Antibody variants against a Streptomyces DSBA-like protein

The target was a DSBA-like thioredoxin domain-containing protein from Streptomyces: MFAEFAVISLARPRPFREPECMPSGMGWRRWVRQALPRRTARTCCWYHGGDWHAVSAMALDVLNRAWAQGIAAEDMEEFAVAHAAAAGADRWQSEALATLFSVSDAIQPASESGYVNGQHRSQAMLEAGVRRTVVLWIVPAT

The starting antibody Fv, numbered sequentially along each chain, was: VH: QVQLQESGPGLVKPSQTLSLTCSFSGFDSDIPSVWVGWIRQPSGKGLEWLAHISLQDDAAYNPSLKSRLTISKDTSKNQVSLKITSVTAADTAVYFCARLTLTIRAIDSWGQGTLVTVSS VL: DIQMTQSTSSLSASVGDRVTITCRASQSVDLYLNWYQQKPGKAVKLLIYWASILHSGVPSRFSGSGSGTDYTLTISSLQQEDFATYFCQQDLKGSLTFGQGTKLEIK

Predicted starting complex, target first:
């Protein structure tokens, strides 16, 4: 299920791609980034190539509108892309938003303080000082 | 701490419009995915969802009642209002204000409820 | 619309009993199922969300389980304060529907 989460409450990201611009382990520095964020786009990799605040704001708006309209999880990506187009999002923003609502690509926290998927995007959001985002939360069978 | 307080007329005549107001406080300003709305319970019966409205003025309605319901908010007063047109005795119930967040997709706060009686 | 059925409207039990309350959906709700407790004169309380996650401040004797169409609320050792009415609720498809409630009474 797609849900709103505080970015700082997600497990510590351990990105393994782009080691020169995304060093693993932000530790105590993730609270520093919430106070002193890096908001400007960079050219070092795709994860730093756009405005994660704009994407996260759109993602939260999509989540609320989709709830009101009863959009199924498998239709969320298409719904999000349509919302981005209507909002005048640039190409990077539309791509980033689509990944957040893709059942296969979404940020998926694990119950053991890790990630199934989405460590690099979570790292980029922490660095940008994004406070809240959307994740795909999968409740374990009991 | 979250507080929700209902205000309503107590007694309404059939065919009139029922108006309810919920005053809310104690919301975390950093949580944008908050919905406030209404659930009712006729005496000795179950709960029936009516409507919810978001801080961005998105609204969701019970489809079976939608033609009679209007939900709105007043941001300056931290209030959410519900109107129910053409009331009958079937609309006699306790009306609860309720907060739903999309962090958990559940109603995490309920008011104490206000009784509205439709008397013919 | 997704209909929620609690087949037992009233259940009698004693303090210390293990109690199970059931809820069935007319179609799969994909774990979008919540449990609430209602007591006379008190605000309704969220117990469990997402079928099995215990809400903050709820005693650990409460647990939820199930998938698809069939869900259960379990109280492992009933306490005097647990005598109440329990509702299941779904919100899968943009509308909220509740079960009819199960009233838990002192035997």
């Amino acid at each position: 299920m797609f849900a709103e989460f505080a970015v700082i409450s997600l497990a510590r990201p351990r990105p393994f791609r782009e080691p020169e611009c995304m060093p693993s382990g932000m530790g105590w520095r993730r609270w520093v980034r919430q106070a002193l964020p890096r908001r400007t786009a960079r050219t070092c990799c795709w994860y730093h190539g756009g405005d994660w605040h704009a994407v996260s704001a759109m993602a939260l708006d999509v989540l609320n509108r989709a709830w009101a309209q009863g959009i199924a999880a498998e239709d969320m990506e298409e719904f999000a892309v349509a919302h981005a187009a209507a909002a005048g999002a640039d190409r990077w923003q539309s791509e980033a938003l689509a990944t957040l609502f893709s059942v296969s690509d979404a940020i998926q926290p694990a119950s053991e303080s890790g990630y199934v998927n989405g460590q690099h995007r979570s790292q980029a959001m922490l660095e940008a000082g994004v406070r809240r985002t959307v994740v795909l939360w999968i409740v374990p069978a009991t | 701490q979250v507080q929700l307080q209902e205000s309503g007329p107590g007694l309404v005549k059939p065919s009139q419009t029922l108006s309810l107001t919920c005053s809310f406080s104690g919301f975390d300003s950093d949580i944008p995915s908050v919905w406030v709305g209404w659930i009712r319970q006729p005496s000795g019966k179950g709960l029936e969802w009516l409507a919810h409205i978001s801080l961005q003025d998105d609204a969701a309605y019970n489809p079976s009642l939608k033609s009679r319901l209007t939900i709105s908010k007043d941001t300056s007063k931290n209030q959410v209002s519900l109107k129910i047109t053409s009331v009958t005795a079937a609309d006699t119930a306790v009306y609860f204000c309720a907060r739903l967040t999309l962090t958990i997709r559940a109603i995490d706060s309920w008011g104490q409820g206000t009784l509205v009686t439709v008397s013919s | 619309d997704i209909q929620m059925t609690q087949s037992t409207s009233s259940l009698s039990a004693s303090v210390g009993d293990r109690v199970t309350i059931t809820c069935r959906a007319s179609q799969s709700v994909d774990l979008y199922l919540n449990w609430y407790q209602q007591k006379p004169g008190k605000a309704v309380k969220l117990l469990i969300y997402w079928a099995s996650i215990l809400h903050s401040g709820v005693p650990s004797r409460f647990s939820g389980s199930g998938s698809g169409t069939d869900y259960t609320l379990t109280i492992s050792s009933l306490q005097q304060e647990d005598f109440a009415t329990y509702f299941c609720q779904q919100d899968l498809k943009g509308s909220l529907t509740f079960g009819q409630g199960t009233k838990l009474e002192i035997k």

All structures and binding outcomes here were computed from modelled interfaces, and none was measured.

Trial 1 made the heavy-chain swap R105Q in CDR-H3, where the arginine grazed target Phe2 and Trp67. Predicted binding was far weaker than for the start, which remained the running best. The variant had no reliable pose, and such slight original contacts do not readily explain the loss.

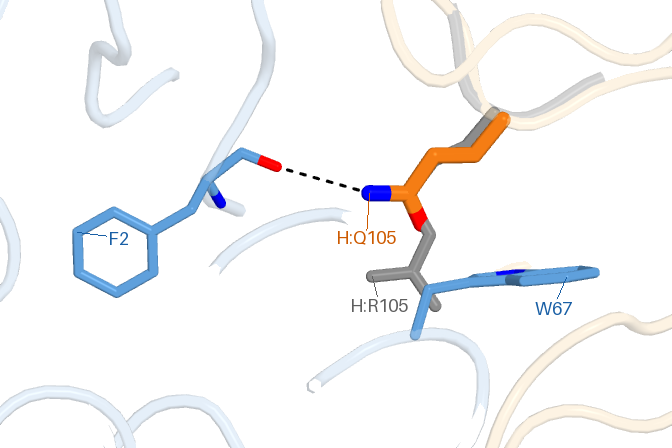
Heavy-chain R105Q near target Phe2 and Trp67, with the old side chain gray, the new one orange and target residues blue. In every panel, a dashed line is a polar contact in that particular model; the text follows the consensus of the predictions, so the two can differ.

Trial 2 combined heavy-chain L100V+L102T with light-chain Y32L+D91E. In CDR-H3, Leu100 rested on target Trp67, while Leu102 lay against target Leu63, Asn64 and Trp67 and shared a backbone hydrogen bond with Glu4. Light-chain Tyr32 met target Met1, and light-chain Asp91 brushed Trp67. The variant ranked far lower and could not be placed with confidence. Shortening both leucines may have loosened the fit against the target helix, although no swap was isolated.

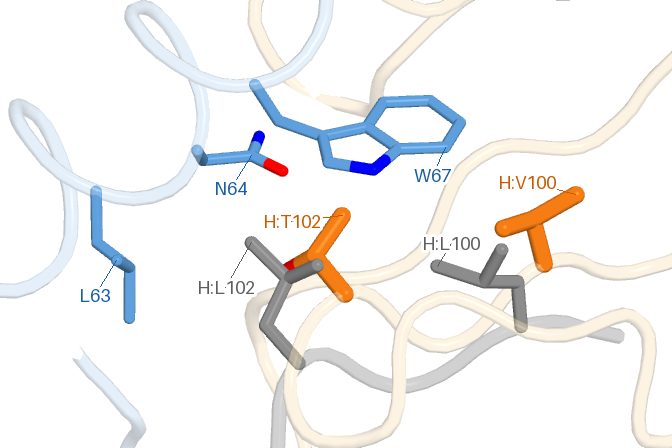
Heavy-chain L100V+L102T beside target Leu63, Asn64 and Trp67.

Trial 3 joined heavy-chain I31Y+L102I to light-chain S52D+G94K. Apart from Leu102, the old residues made only faint contact: heavy-chain Ile31 with target Glu4 and Arg132, light-chain Ser52 with target Val139 and Thr142, and light-chain Gly94 with target Trp67, Ala68 and Gly70. By the model, this design was much less likely to bind, and its pose was uncertain. Isoleucine branches closer to the backbone than leucine and might fit the helix poorly, but the other swaps could equally be responsible.

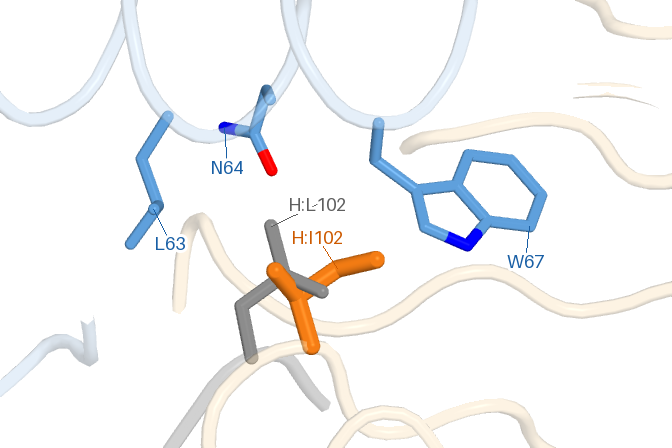
Heavy-chain L102I with target Leu63, Asn64 and Trp67.

Trial 4 tried heavy-chain P32L+W35I+L102I with light-chain W50M. Besides the Leu102 contacts, this involved heavy-chain Pro32, against target Glu4 and Leu60, and heavy-chain Trp35, which hydrogen-bonded to target Asn64 and covered Asn64, Trp67 and Ala68. Light-chain Trp50 lay across target Met1, Ala3, Trp137 and Val139. The set was computed to be strongly unfavorable, with no dependable complex. Removing two broad indole rings plausibly cost much of the packing surface.

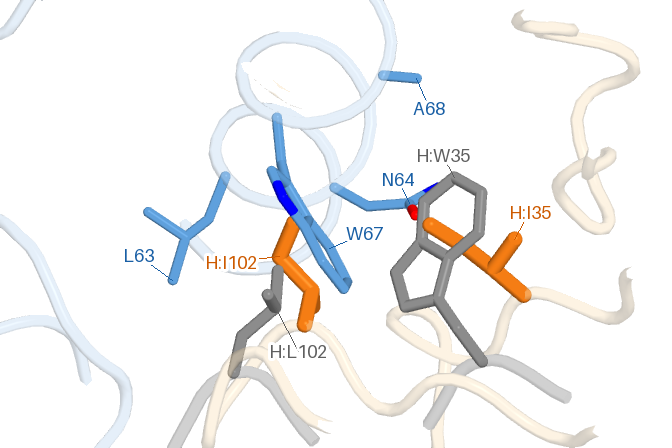
Heavy-chain W35I+L102I with target Leu63, Asn64, Trp67 and Ala68.

Trial 5 tested heavy-chain W35F alone, replacing the CDR-H1 tryptophan that faced target Asn64, Trp67 and Ala68. Predicted binding was much weaker, and no convincing pose emerged. Phenylalanine is aromatic but smaller, and it lacks the ring NH that can donate a hydrogen bond to Asn64. The site therefore seems to need tryptophan's size, its donor, or both.

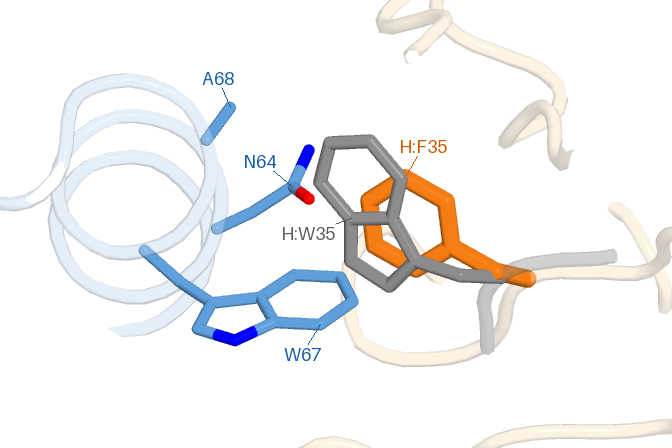
Heavy-chain W35F beside target Asn64, Trp67 and Ala68.

Trial 6 paired heavy-chain I31V+S54D+L102V with light-chain L31K. Whereas heavy-chain Leu102 sat against the helix, Ile31 only skimmed target Glu4 and Arg132, heavy-chain Ser54 target Asn64, and light-chain Leu31 target Val139. The design ranked far below the running best and lacked a trustworthy pose. Threonine, isoleucine and valine at heavy-chain 102 had now all accompanied large losses, suggesting that beta-branching suits this position poorly, though each came with other swaps.

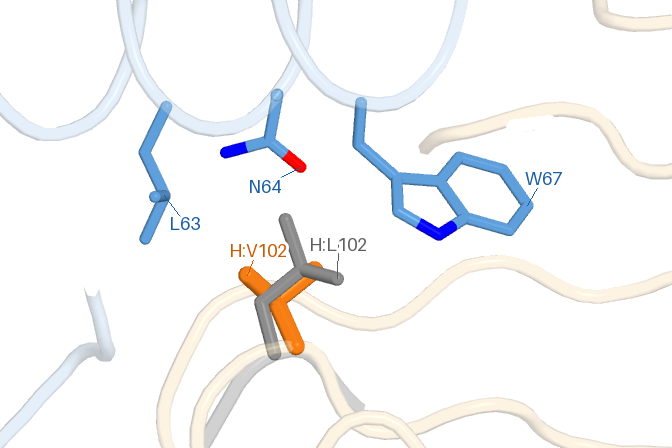
Heavy-chain L102V, laid onto the earlier design's pose, with target Leu63, Asn64 and Trp67.

Trial 7 introduced light-chain G94W in CDR-L3, where the glycine lightly touched target Trp67, Ala68 and Gly70. The swap was computed to be highly unfavorable and left the binding mode unresolved. A likely reason is that the loop passed too close to the end of the helix to accommodate an indole. Sparse contact at a glycine need not mean spare room.

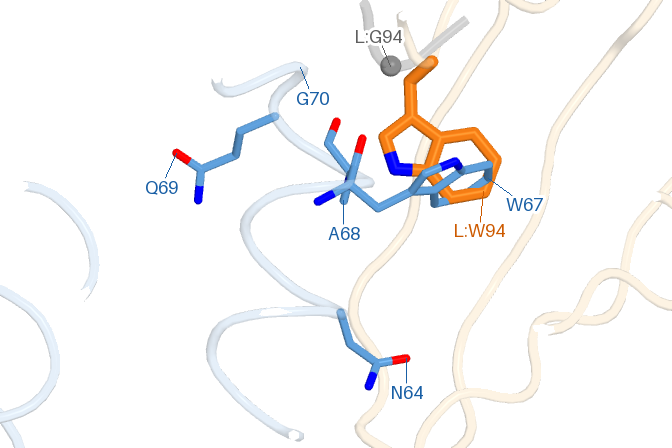
Light-chain G94W, laid onto the earlier design's pose, with target Asn64, Trp67, Ala68, Gln69 and Gly70.

Trial 8 combined heavy-chain S33N with light-chain L31W+S52R+K93R. Heavy-chain Ser33 hydrogen-bonded to target Glu4 and Asn64, and its backbone also bonded to Glu4. Light-chain Leu31 and Ser52 grazed the target around Val139, and light-chain Lys93 grazed Gly70. The model made this variant far less likely to bind and gave it no firm placement. Asparagine may be too long to bridge strand and helix as serine did, but the light-chain swaps cannot be excluded.

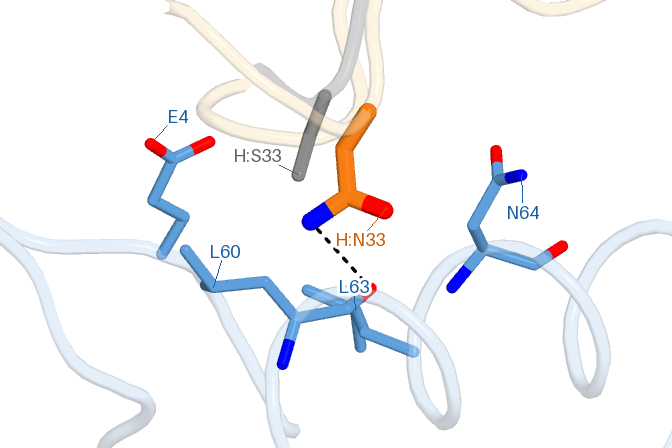
Heavy-chain S33N among target Glu4, Leu60, Leu63 and Asn64.

Trial 9 made light-chain D91W, at a CDR-L3 aspartate in marginal contact with target Trp67. It ranked much lower, without a reliable pose. Several binder side chains already surrounded Trp67, so another large ring may have crowded them.

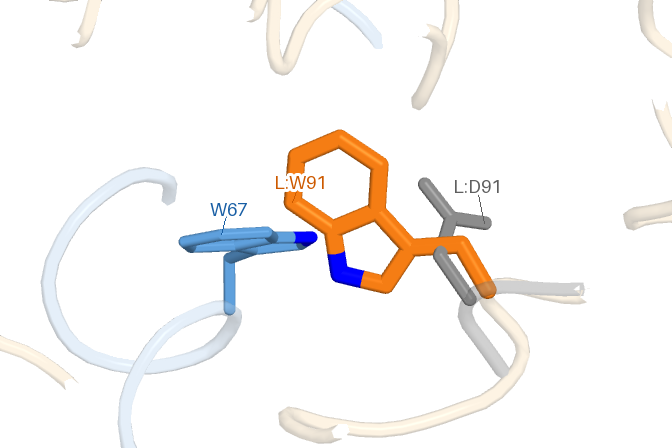
Light-chain D91W, laid onto the earlier design's pose, near target Trp67.

Trial 10 made heavy-chain D30W in CDR-H1, where the aspartate just reached target Glu4 and Arg132. Predicted binding was far weaker, and the start was still the running best. No clear complex formed in the model, and the contacts leave the cause unexplained.

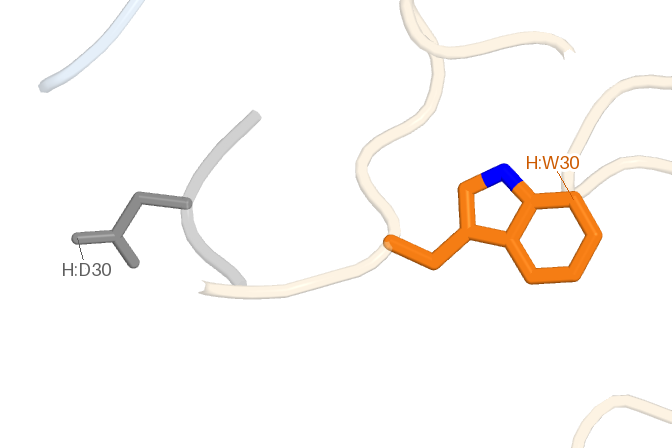
Heavy-chain D30W, laid onto the earlier design's pose, with no target residue close enough to draw.

Trial 11 tested heavy-chain D58Y in CDR-H2. The aspartate lay against target Arg65 and formed a salt bridge with it, but also sat near the like charge of target Asp61. The variant ranked about level with the running best and was not kept. Tyrosine hydrogen-bonded to Asp61 and packed against Asp61, Asn64 and Arg65. Elsewhere, heavy-chain Thr103 gained a hydrogen bond to the target Glu4 backbone, and heavy-chain Arg105 settled onto Trp67. These gains and the relief of repulsion may have roughly offset the lost salt bridge.

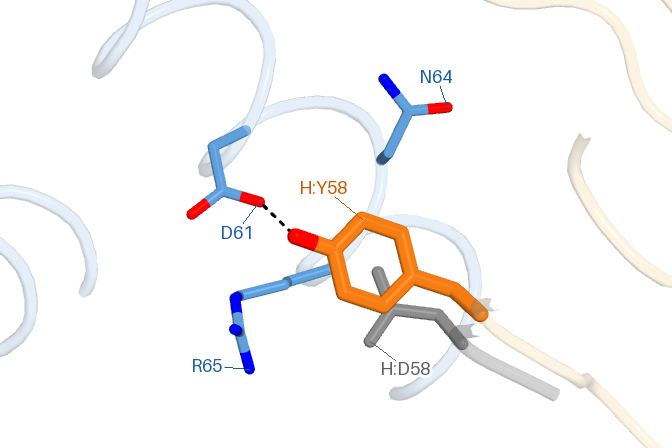
Heavy-chain D58Y with target Asp61, Asn64 and Arg65.

Trial 12 made heavy-chain A60I, at a CDR-H2 alanine resting on target Trp67 and Ala68. Predicted binding was stronger, and this design became the running best. Isoleucine touched the same residues, while heavy-chain Arg105 gained packing against Trp67. The larger nonpolar side chain probably covered this hydrophobic patch more fully.

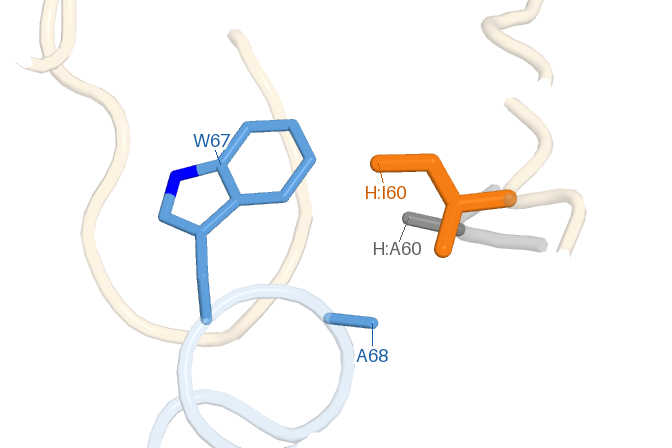
Heavy-chain A60I beside target Trp67 and Ala68.

Trial 13 added heavy-chain R105H and light-chain L31G+K93R+S95R to the design carrying A60I. There, heavy-chain Arg105 lay against target Met1 and Trp67, light-chain Lys93 brushed target Gly70, and light-chain Leu31 and Ser95 had no consistent target contact. The combination was computed to be strongly favorable, and all four swaps passed into the running best.

Heavy-chain His105 kept the packing and added a hydrogen bond to the target Phe2 backbone. Light-chain Arg93 packed against target Gly70, light-chain Gly31 grazed Val139, and light-chain Arg95 made no lasting contact. Light-chain Tyr32 gained hydrogen bonds to the backbones of target Met1 and Trp137, along with packing on Val139. Meanwhile, light-chain Trp50 lost its packing on Met1, and light-chain Ile53 its packing on Val139. Histidine's compact ring may combine packing with a well-placed polar atom, and glycine may have let the neighboring tyrosine settle closer, but no single swap can take the credit.

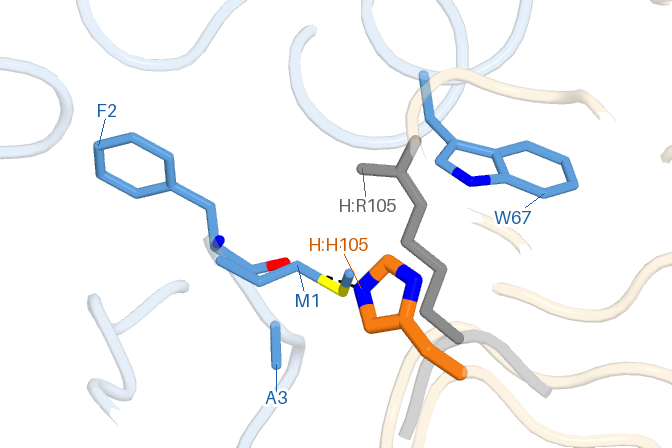
Heavy-chain R105H with target Met1, Phe2, Ala3 and Trp67.

Trial 14 applied heavy-chain S33N+H105V and light-chain G31W+G94L. Heavy-chain Ser33 bridged target Glu4 and Asn64, and heavy-chain His105 engaged Met1, Phe2 and Trp67. Light-chain Gly31 skimmed target Val139, while light-chain Gly94 shared a backbone hydrogen bond with Trp67. By the model, the variant was far less likely to bind, and it was dropped. Its pose was uncertain, but lost hydrogen bonds and crowding at the former glycines are plausible causes, consistent with trials 7 and 8.

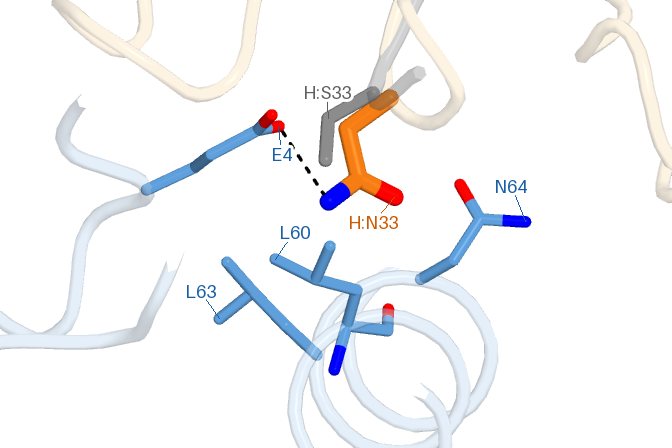
Heavy-chain S33N with target Glu4, Leu60, Leu63 and Asn64.

The best design overall came from trial 13 and ranked far higher than the start, with a confidently predicted interface. It carried heavy-chain A60I+R105H and light-chain L31G+K93R+S95R: VH: QVQLQESGPGLVKPSQTLSLTCSFSGFDSDIPSVWVGWIRQPSGKGLEWLAHISLQDDAIYNPSLKSRLTISKDTSKNQVSLKITSVTAADTAVYFCARLTLTIHAIDSWGQGTLVTVSS VL: DIQMTQSTSSLSASVGDRVTITCRASQSVDGYLNWYQQKPGKAVKLLIYWASILHSGVPSRFSGSGSGTDYTLTISSLQQEDFATYFCQQDLRGRLTFGQGTKLEIK

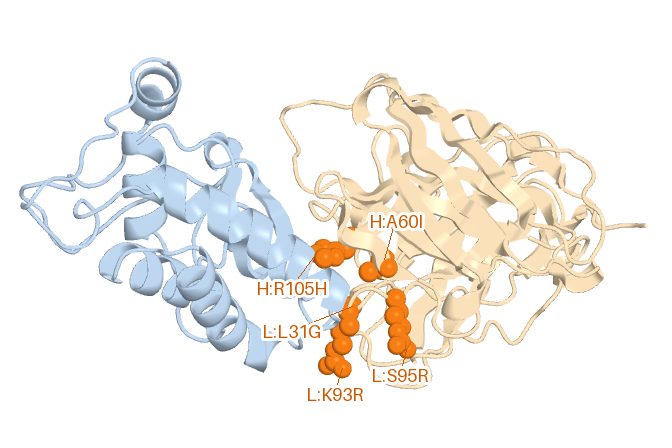
The whole final complex, with the target pale blue, the binder pale orange and side chains that differ from the start as orange spheres.

The predictions favor a binder that surrounds target Trp67 and its helix with well-fitted nonpolar side chains: heavy-chain Trp35, Ile60, Leu100 and Leu102, together with light-chain Leu96. Single swaps support tryptophan over phenylalanine at heavy-chain 35 and isoleucine over alanine at 60. Around this core, the favored design uses heavy-chain Ser33 to bridge target Glu4 and Asn64, heavy-chain His105 to reach the Phe2 backbone, and the aromatic light-chain Tyr32 and Trp50 to cover the target's terminal segments. Heavy-chain 58 accepts either aspartate or tyrosine near target Arg65.

The predictions disfavor glutamine at heavy-chain 105 and tryptophan at heavy-chain 30 or light-chain 91 and 94, even though these positions began with little contact. Less certainly, because the swaps came in groups, they also argue against beta-branched residues at heavy-chain 102 and asparagine at heavy-chain 33.